# Fitting an antibody to a charged face of carbamoyl-phosphate synthase

How do you cover a surface where acids, bases and small nonpolar patches sit side by side? Burying a charge costs it its water, yet nonpolar packing requires a close approach. That was the problem posed by these helices and loops of a glutamine-hydrolyzing carbamoyl-phosphate synthase from Pseudomonadota.

Here was the target, possibly a single domain of the enzyme: MRSSPSHCRRRAAGKAALSGHDPAREGTVFVSVRNSDKEGIVPAVRHLLDQGFRVIATGGTQSYLAEQGLAVERVNKVAEGQPHIVDRIIDGDIALIFNTTEGWQSLLDSQSIRMAALASKVPYYTTAAASVAAAAAISAISPDRS

And here was the starting antibody Fv: VH: QVQLQQSDAELVKPGASVKISCKASGYDIRWDSIHWVKQKPEQGLEWIGYIDPLQDLIKYNEKFKGKATLTADKSSSTAYMQLNSLTSEDSAVYFCKMYTLSYWGQGTTLTVSS VL: DIVMTQSQKFMSTSLGNRVSVTCKASQNVSLYLAWFQQKPGQSPKTLIYSAFFRNSGVPDRFTGSGSGTDFTLTINNVQSEDLAEYFCQQEYGSPWTFGGGTKLEIK

Structure prediction before any mutation:
């Protein structure tokens, strides 16, 4: 378990967007979406990167986002072994989760991720539309970047 | 304060090569892809390609394959574009830009003159 | 290549007015469209990305709308500093092509 930095940073979960002045590198967003949602999630990811967040994603999602020129790091699914996304959530390193599910393997990983997010009080969005709306709410901090 | 500083204007002869630099200050280029854009007054803007230093991924507009070579030096936070076998058609202003953070370099004017 | 068409090459308006710059893609580009402003002698400045997100520091009088093939940049309450050329760019299919530009004049 990683025991570093402050877990009191709330800027990446929308509240920080309303109260903070410099959100650059304040949080990491996890993205894992079904194929049908990959095209629709790009605007949200691009916006969060523009707002100074880091973004990490599981294999297929990461590959899709990289093809769009988005600087997104790959993170293991639970089934792919440690270190994986649940380790990052438990460590308090994840500020926001965009996760949709498909397939039996994705469902297993999604349940583990959802339980870790609940225990760690990380906002968790399960549709592309809700994820885009959540990302847009964070843009309220934009004056600090002008 | 993120800033992209490009190298100075170049005046070169046909057949030569040139290497344009794009140095990021206030930000590490690993965390955004660097795009290159060509602008000619009569032809508008053309996307040349990008380099993603995080992924070591390079993508080119097919029209510029063989003409342009994109590289990056992560340790100096500098992206480069080399243009080869220059002709008068390569005379233009060339911009670098960060993709997600949307900062633009100031542009580098290239004049290819016999 | 996806062709991006800005049918109005020139527009003229007065301070305080509302103007709309249009951009049409030759095929579906989803929301993958950006708008840029370029003043004479300067590099472009990103105004809007992903069709509707304002870039940091861009006044809220600039709004983007549309999806698929038809996109609009709307400038409300036009100011003197809005004298510029405006370009769209699709980011859906390689190569990422630009529109031909729309020059806005302010009386």
């Amino acid at each position: 378990m990683r025991s570093s930095p402050s877990h009191c940073r709330r800027r990446a979960a929308g509240k920080a967007a309303l109260s903070g002045h410099d959100p650059a590198r304040e949080g990491t967003v996890f993205v894992s979406v079904r194929n049908s949602d990959k095209e629709g999630i790009v605007p949200a990811v691009r916006h969060l990167l523009d707002q100074g967040f880091r973004v990490i994603a599981t294999g297929g999602t990461q590959s899709y986002l990289a093809e769009q020129g988005l600087a997104v790091e790959r993170v293991n699914k639970v089934a792919e072994g440690q270190p994986h996304i649940v380790d990052r959530i438990i460590d308090g390193d994840i500020a926001l989760i965009f996760n949709t599910t498909e397939g039996w393997q994705s469902l297993l990983d999604s349940q583990s991720i959802r339980m870790a997010a609940l225990a760690s009080k990380v906002p968790y969005y399960t549709t592309a539309a809700a994820s885009v709306a959540a990302a847009a709410a964070i843009s309220a901090i934009s004056p600090d970047r002008s | 304060q993120v800033q992209l500083q490009q190298s100075d204007a170049e005046l070169v002869k046909p057949g030569a090569s040139v290497k344009i630099s794009c140095k990021a200050s206030g930000y590490d280029i690993r965390w955004d892809s660097i795009h290159w854009v060509k602008q000619k007054p009569e032809q508008g803007l053309e996307w040349i390609g990008y380099i993603d230093p995080l992924q070591d991924l390079i993508k080119y507009n097919e029209k510029f394959k063989g003409k342009a070579t994109l590289t990056a030096d992560k340790s100096s936070s500098t992206a480069y574009m080399q243009l080869n076998s220059l002709t008068s058609e390569d005379s233009a202003v060339y911009f670098c830009k960060m993709y997600t953070l949307s900062y633009w370099g100031q542009g580098t004017t290239l004049t290819v003159s016999s | 290549d996806i062709v991006m068409t800005q049918s109005q090459k020139f527009m003229s308006t007065s301070l305080g007015n509302r103007v709309s710059v249009t951009c049409k893609a030759s095929q579906n580009v989803s929301l993958y469209l950006a708008w840029f402003q370029q003043k004479p002698g300067q590099s472009p400045k990103t105004l809007i990305y992903s069709a509707f997100f304002r870039n940091s520091g861009v006044p809220d009088r600039f709004t983007g709308s549309g999806s698929g093939t038809d996109f609009t940049l709307t400038i409300n309450n036009v100011q003197s500093e809005d004298l510029a050329e405006y370009f769209c760019q699709q980011e859906y299919g390689s190569p990422w092509t630009f529109g031909g530009g729309t020059k806005l004049e302010i009386k």

Residues labelled heavy or light belong to the antibody, and numbering runs sequentially along each chain. Each step was compared with the baseline, the best design up to then. Every structure and effect here came from a model's prediction, and none was measured.

## 1. Heavy S102D / light Y49L

We began with heavy S102D and light Y49L, which together underperformed badly in silico. Heavy Ser102, in CDR-H3, had only grazed target Arg46. Light Tyr49, a framework residue, had packed against target Arg46, His47 and Asp50, hydrogen-bonding to the last two. Leucine cannot make those side-chain bonds, but the variant had no reliable pose, and neither substitution was tested alone.

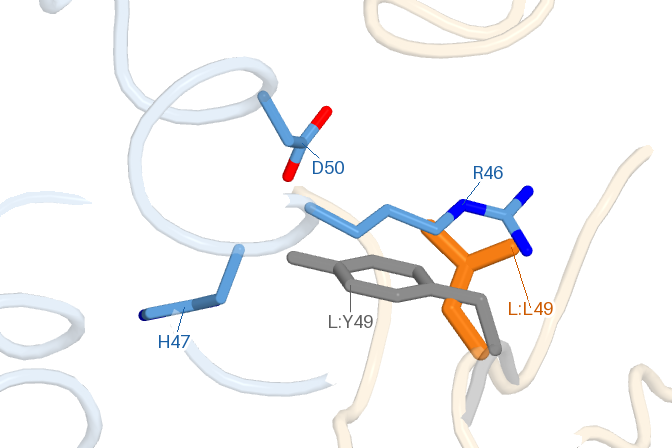
Light Y49L is overlaid on the earlier pose, with the old side chain gray, the new one orange, and target Arg46, His47 and Asp50 blue. These views use one predicted model apiece and draw its polar contacts as dashes; the text follows the consensus of the predictions, so the two can differ.

## 2. Heavy Y99T

Heavy Y99T underperformed the baseline by a wide margin. This CDR-H3 tyrosine had lain against target Arg46, Gly69 and Leu70, with its backbone hydrogen-bonded to Arg46. The model could not place the variant with confidence. Threonine retains the backbone, so the missing ring was the likelier cause.

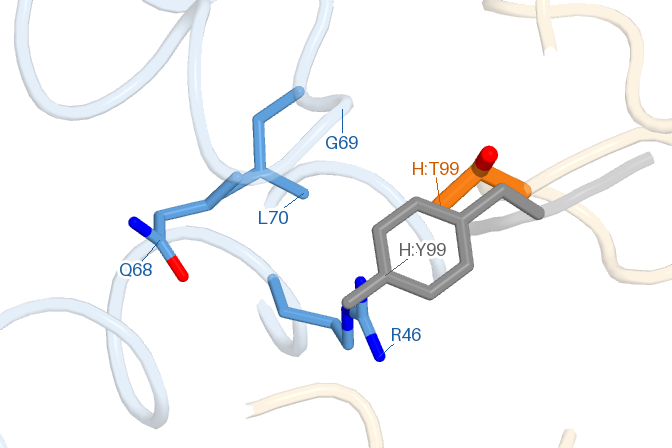
Heavy Y99T is shown with target Arg46, Gln68, Gly69 and Leu70.

## 3. Light L31I

With light L31I, the design underperformed severely. Leu31, in CDR-L1, had rested on target Pro43, and its isomer yielded no dependable complex. Isoleucine branches closer to the backbone, which may have disturbed the loop, although the contacts hardly explained so large an effect.

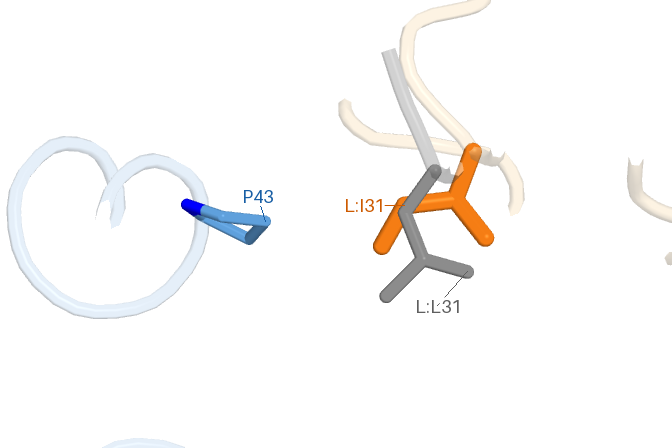
Light L31I appears beside target Pro43.

## 4. Light E91Y

Next came light E91Y, which underperformed heavily. Glu91, in CDR-L3, had formed a salt bridge with target Arg46. No trustworthy pose emerged with tyrosine, presumably because a bulky neutral ring could not stand in for the carboxylate.

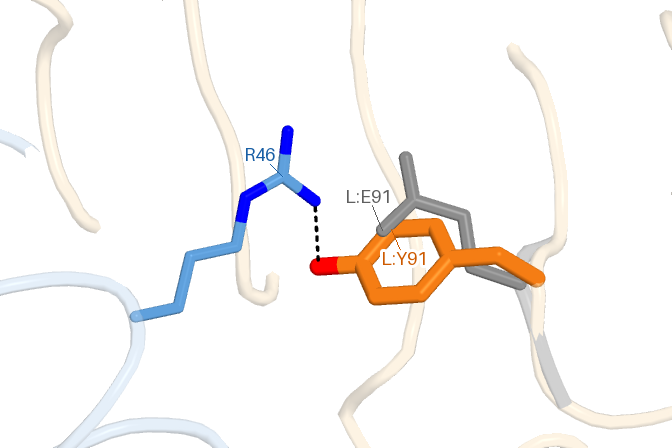
Light E91Y is drawn with target Arg46.

## 5. Heavy Y99S / light Y49R

The pair heavy Y99S and light Y49R greatly underperformed in silico. Both tyrosines had packed on target Arg46, and their removal left the pose uncertain. Arginine might have reached target Asp50, but it also risked repelling Arg46. Given step 2, shrinking heavy Tyr99 could have been enough by itself.

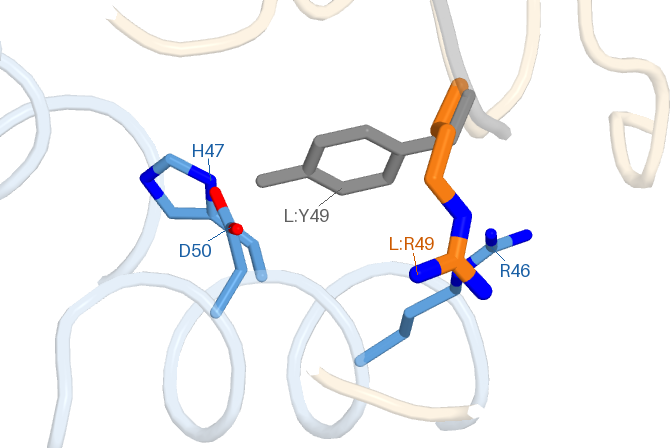
Light Y49R is laid onto the earlier pose near target Arg46, His47 and Asp50.

## 6. Light Y32L / light S56R

Light Y32L and S56R together outperformed the baseline. In CDR-L1, Tyr32 had hydrogen-bonded to the backbone of target Glu39 and packed on Glu39, Val42 and Gln68. Leucine settled instead on target Val42 and Pro43, a nonpolar patch that matched its chemistry. In CDR-L2, Ser56 had touched target Arg145 and bonded to its backbone. Arginine turned to target Asp50, making a salt bridge and a hydrogen bond to its backbone.

Elsewhere, heavy Ser102 gained a hydrogen bond to target Arg46, and heavy Lys97 no longer sat close to that like charge. Either substitution could have driven the gain, and both were carried forward.

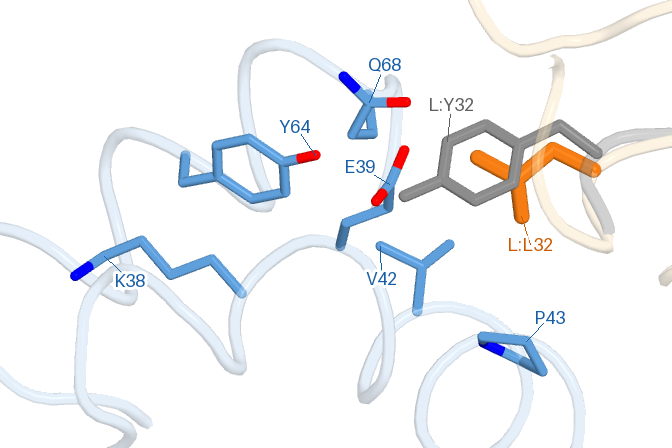
Light Y32L is shown among target Lys38, Glu39, Val42, Pro43, Tyr64 and Gln68.

## 7. Light R56Y

Light R56Y underperformed the new baseline sharply. It removed the arginine that had paired with target Asp50, and no credible pose remained. Lost charge probably mattered, but serine had been tolerated here in the starting design, so the ring may also have fitted poorly.

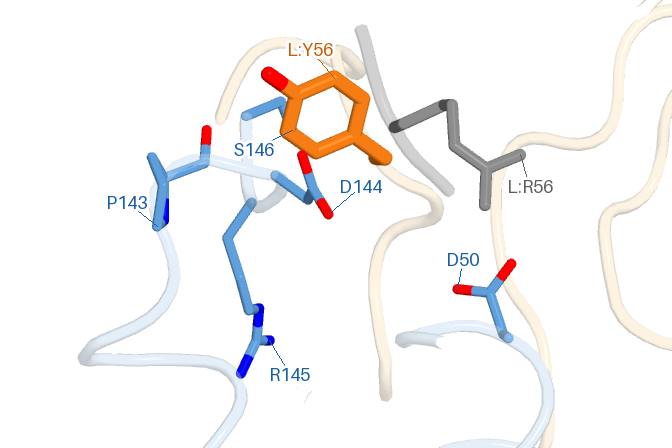
Light R56Y is overlaid on the earlier pose with target Asp50, Pro143, Asp144, Arg145 and Ser146.

## 8. Light S30R

Light S30R performed about level with the baseline. Ser30, in CDR-L1, had packed on target Glu39, and arginine kept that contact while adding a salt bridge. Why no gain? Perhaps the ion pair only repaid the cost of displacing water and restraining a flexible side chain. Serine stayed.

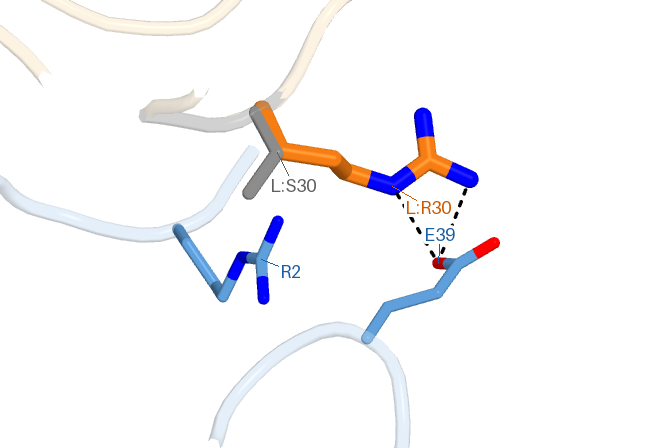
Light S30R is shown near target Arg2 and Glu39, with the old binder laid onto the new pose.

## 9. Heavy S33Y

For heavy S33Y, the result was steep underperformance. Ser33, in CDR-H1, had nestled against target Gly69 and hydrogen-bonded to its backbone. Glycine permits a very close approach, so tyrosine probably lacked room, though there was no convincing pose to inspect.

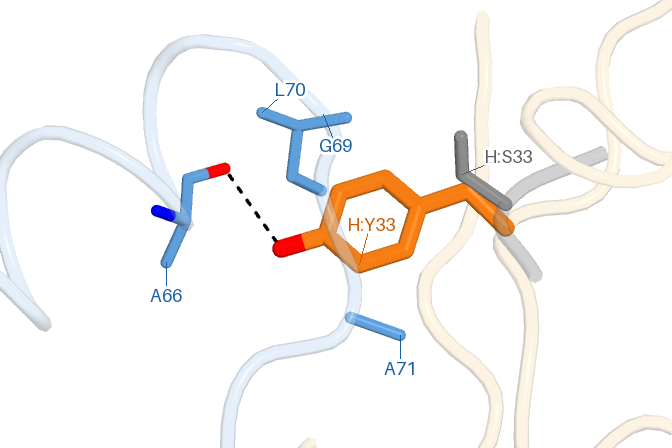
Heavy S33Y appears with target Ala66, Gly69, Leu70 and Ala71.

## 10. Heavy T100L

Heavy T100L also underperformed by a long way. Thr100, in CDR-H3, had packed on target Arg46 and Leu49. Leucine might seem a natural partner for another leucine, yet the model found no secure arrangement. The space may have suited only a more compact residue.

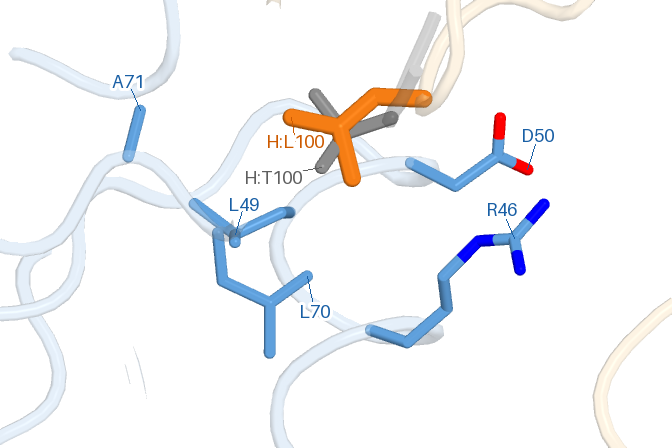
Heavy T100L is drawn among target Arg46, Leu49, Asp50, Leu70 and Ala71.

## 11. Light E91R

Reversing a charge with light E91R made the design underperform drastically. The salt bridge partner of target Arg46 became another cation, and the pose was unresolved. Together with step 4, this suggested that the position needed its negative charge, its smaller size, or both.

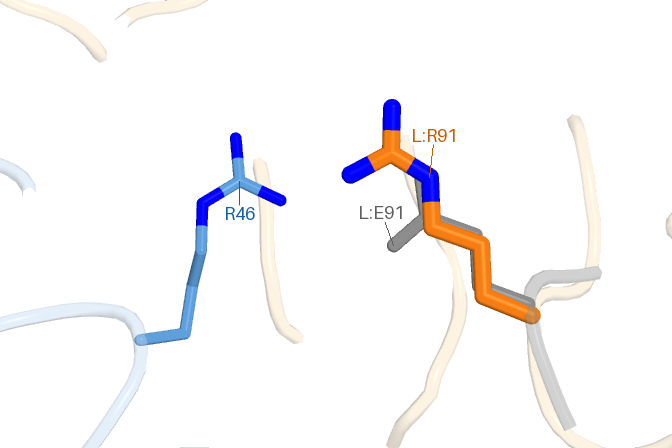
Light E91R is shown beside target Arg46.

## 12. Heavy L57N

Heavy L57N outperformed the baseline in silico. Leu57, in CDR-H2, had packed on target Ala66, which asparagine merely brushed. Heavy Tyr50 lost its hydrogen bond to the Ala66 backbone, and heavy Lys97 again approached target Arg46. These contacts did not explain the improvement, but Asn57 joined the baseline.

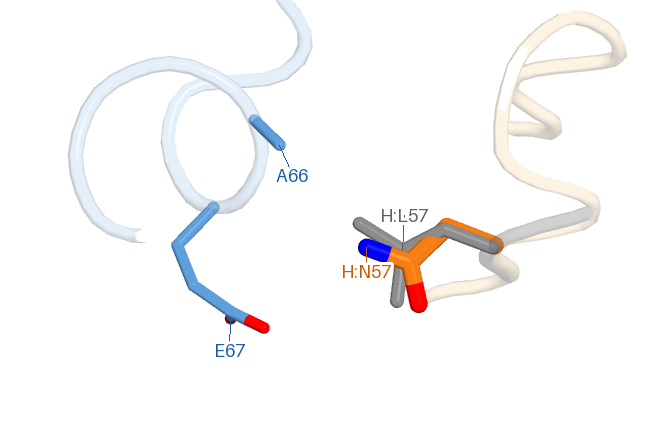
Heavy L57N appears next to target Ala66 and Glu67.

## 13. Heavy Y99D

Heavy Y99D substantially underperformed. Aspartate offered a countercharge to target Arg46, but gave up the ring that had spanned Arg46, Gly69 and Leu70, and the placement became unreliable. As with threonine and serine, a short polar side chain apparently could not cover that surface.

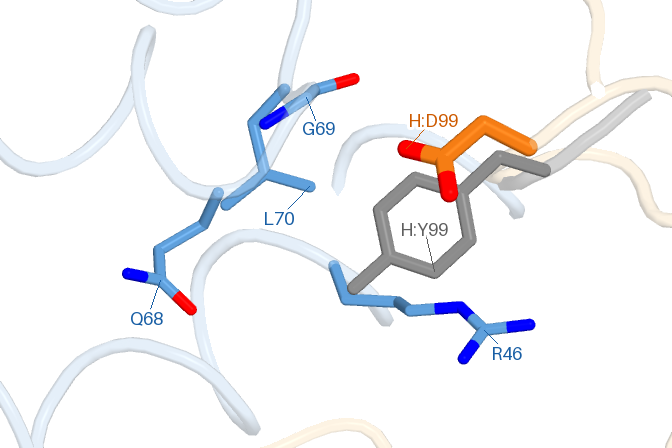
Heavy Y99D is laid onto the earlier pose with target Arg46, Gln68, Gly69 and Leu70.

## 14. Heavy D52L

With heavy D52L, the design outperformed the baseline. Asp52, in CDR-H2, had made only glancing contact with target Ala66 and Leu70. Leucine packed across Ala66, Gly69, Leu70 and Ala71, plausibly because this uncharged patch suited a hydrocarbon better than a carboxylate. Heavy Tyr50 regained its bond to the Ala66 backbone, while heavy Gln55 stopped packing on Ala66. Heavy Lys97 was again clear of target Arg46. The substitution was kept.

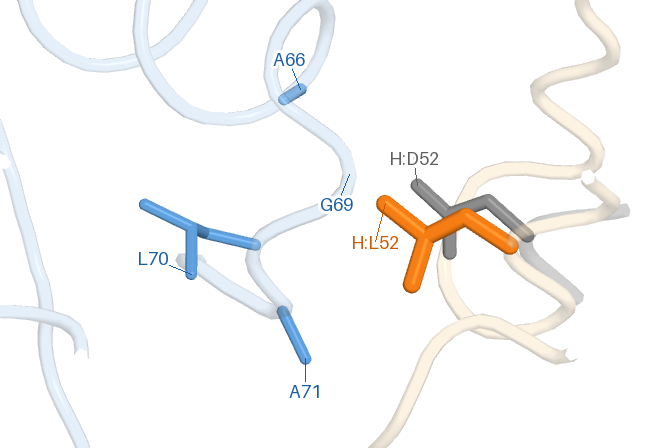
Heavy D52L is shown with target Ala66, Gly69, Leu70 and Ala71.

## What the predictions favored

The best design combined heavy D52L/L57N with light Y32L/S56R. It far outperformed the start in silico, with a confidently predicted interface.

Its sequence was: VH: QVQLQQSDAELVKPGASVKISCKASGYDIRWDSIHWVKQKPEQGLEWIGYILPLQDNIKYNEKFKGKATLTADKSSSTAYMQLNSLTSEDSAVYFCKMYTLSYWGQGTTLTVSS VL: DIVMTQSQKFMSTSLGNRVSVTCKASQNVSLLLAWFQQKPGQSPKTLIYSAFFRNRGVPDRFTGSGSGTDFTLTINNVQSEDLAEYFCQQEYGSPWTFGGGTKLEIK

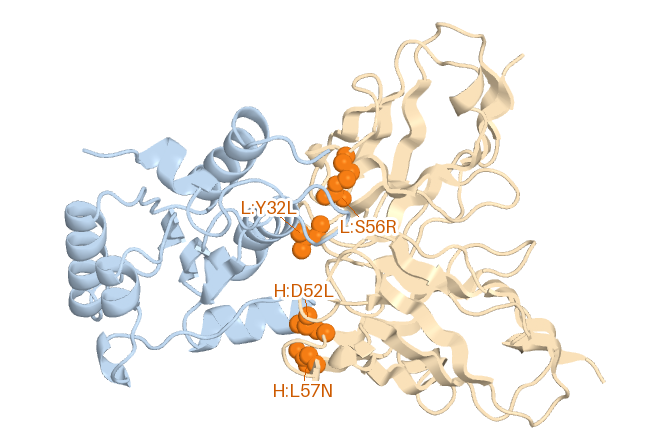
The final complex shows the target in pale blue, the binder in pale orange, and the side chains changed from the start as orange spheres.

So what did this target want? Around target Arg46, the predictions favored a ring at heavy 99, a compact threonine at heavy 100 and a hydrogen-bonding serine at heavy 102. They also favored keeping light Glu91, although its salt bridge was not seen in the final model. Target Asp50 was met by light Arg56 and Tyr49, though that tyrosine was never changed alone.

On the nonpolar patches, the predictions favored leucine: light 31 and 32 over target Val42 and Pro43, and heavy 52 over the stretch from target Ala66 to Ala71. Beside that stretch, they preferred a small serine at heavy 33 and, for unclear reasons, asparagine at heavy 57.

They argued against extra bulk at heavy 33 or 100, short polar residues at heavy 99, isoleucine at light 31, tyrosine at light 56, and tyrosine or arginine at light 91. An added salt bridge to target Glu39 brought no clear predicted benefit.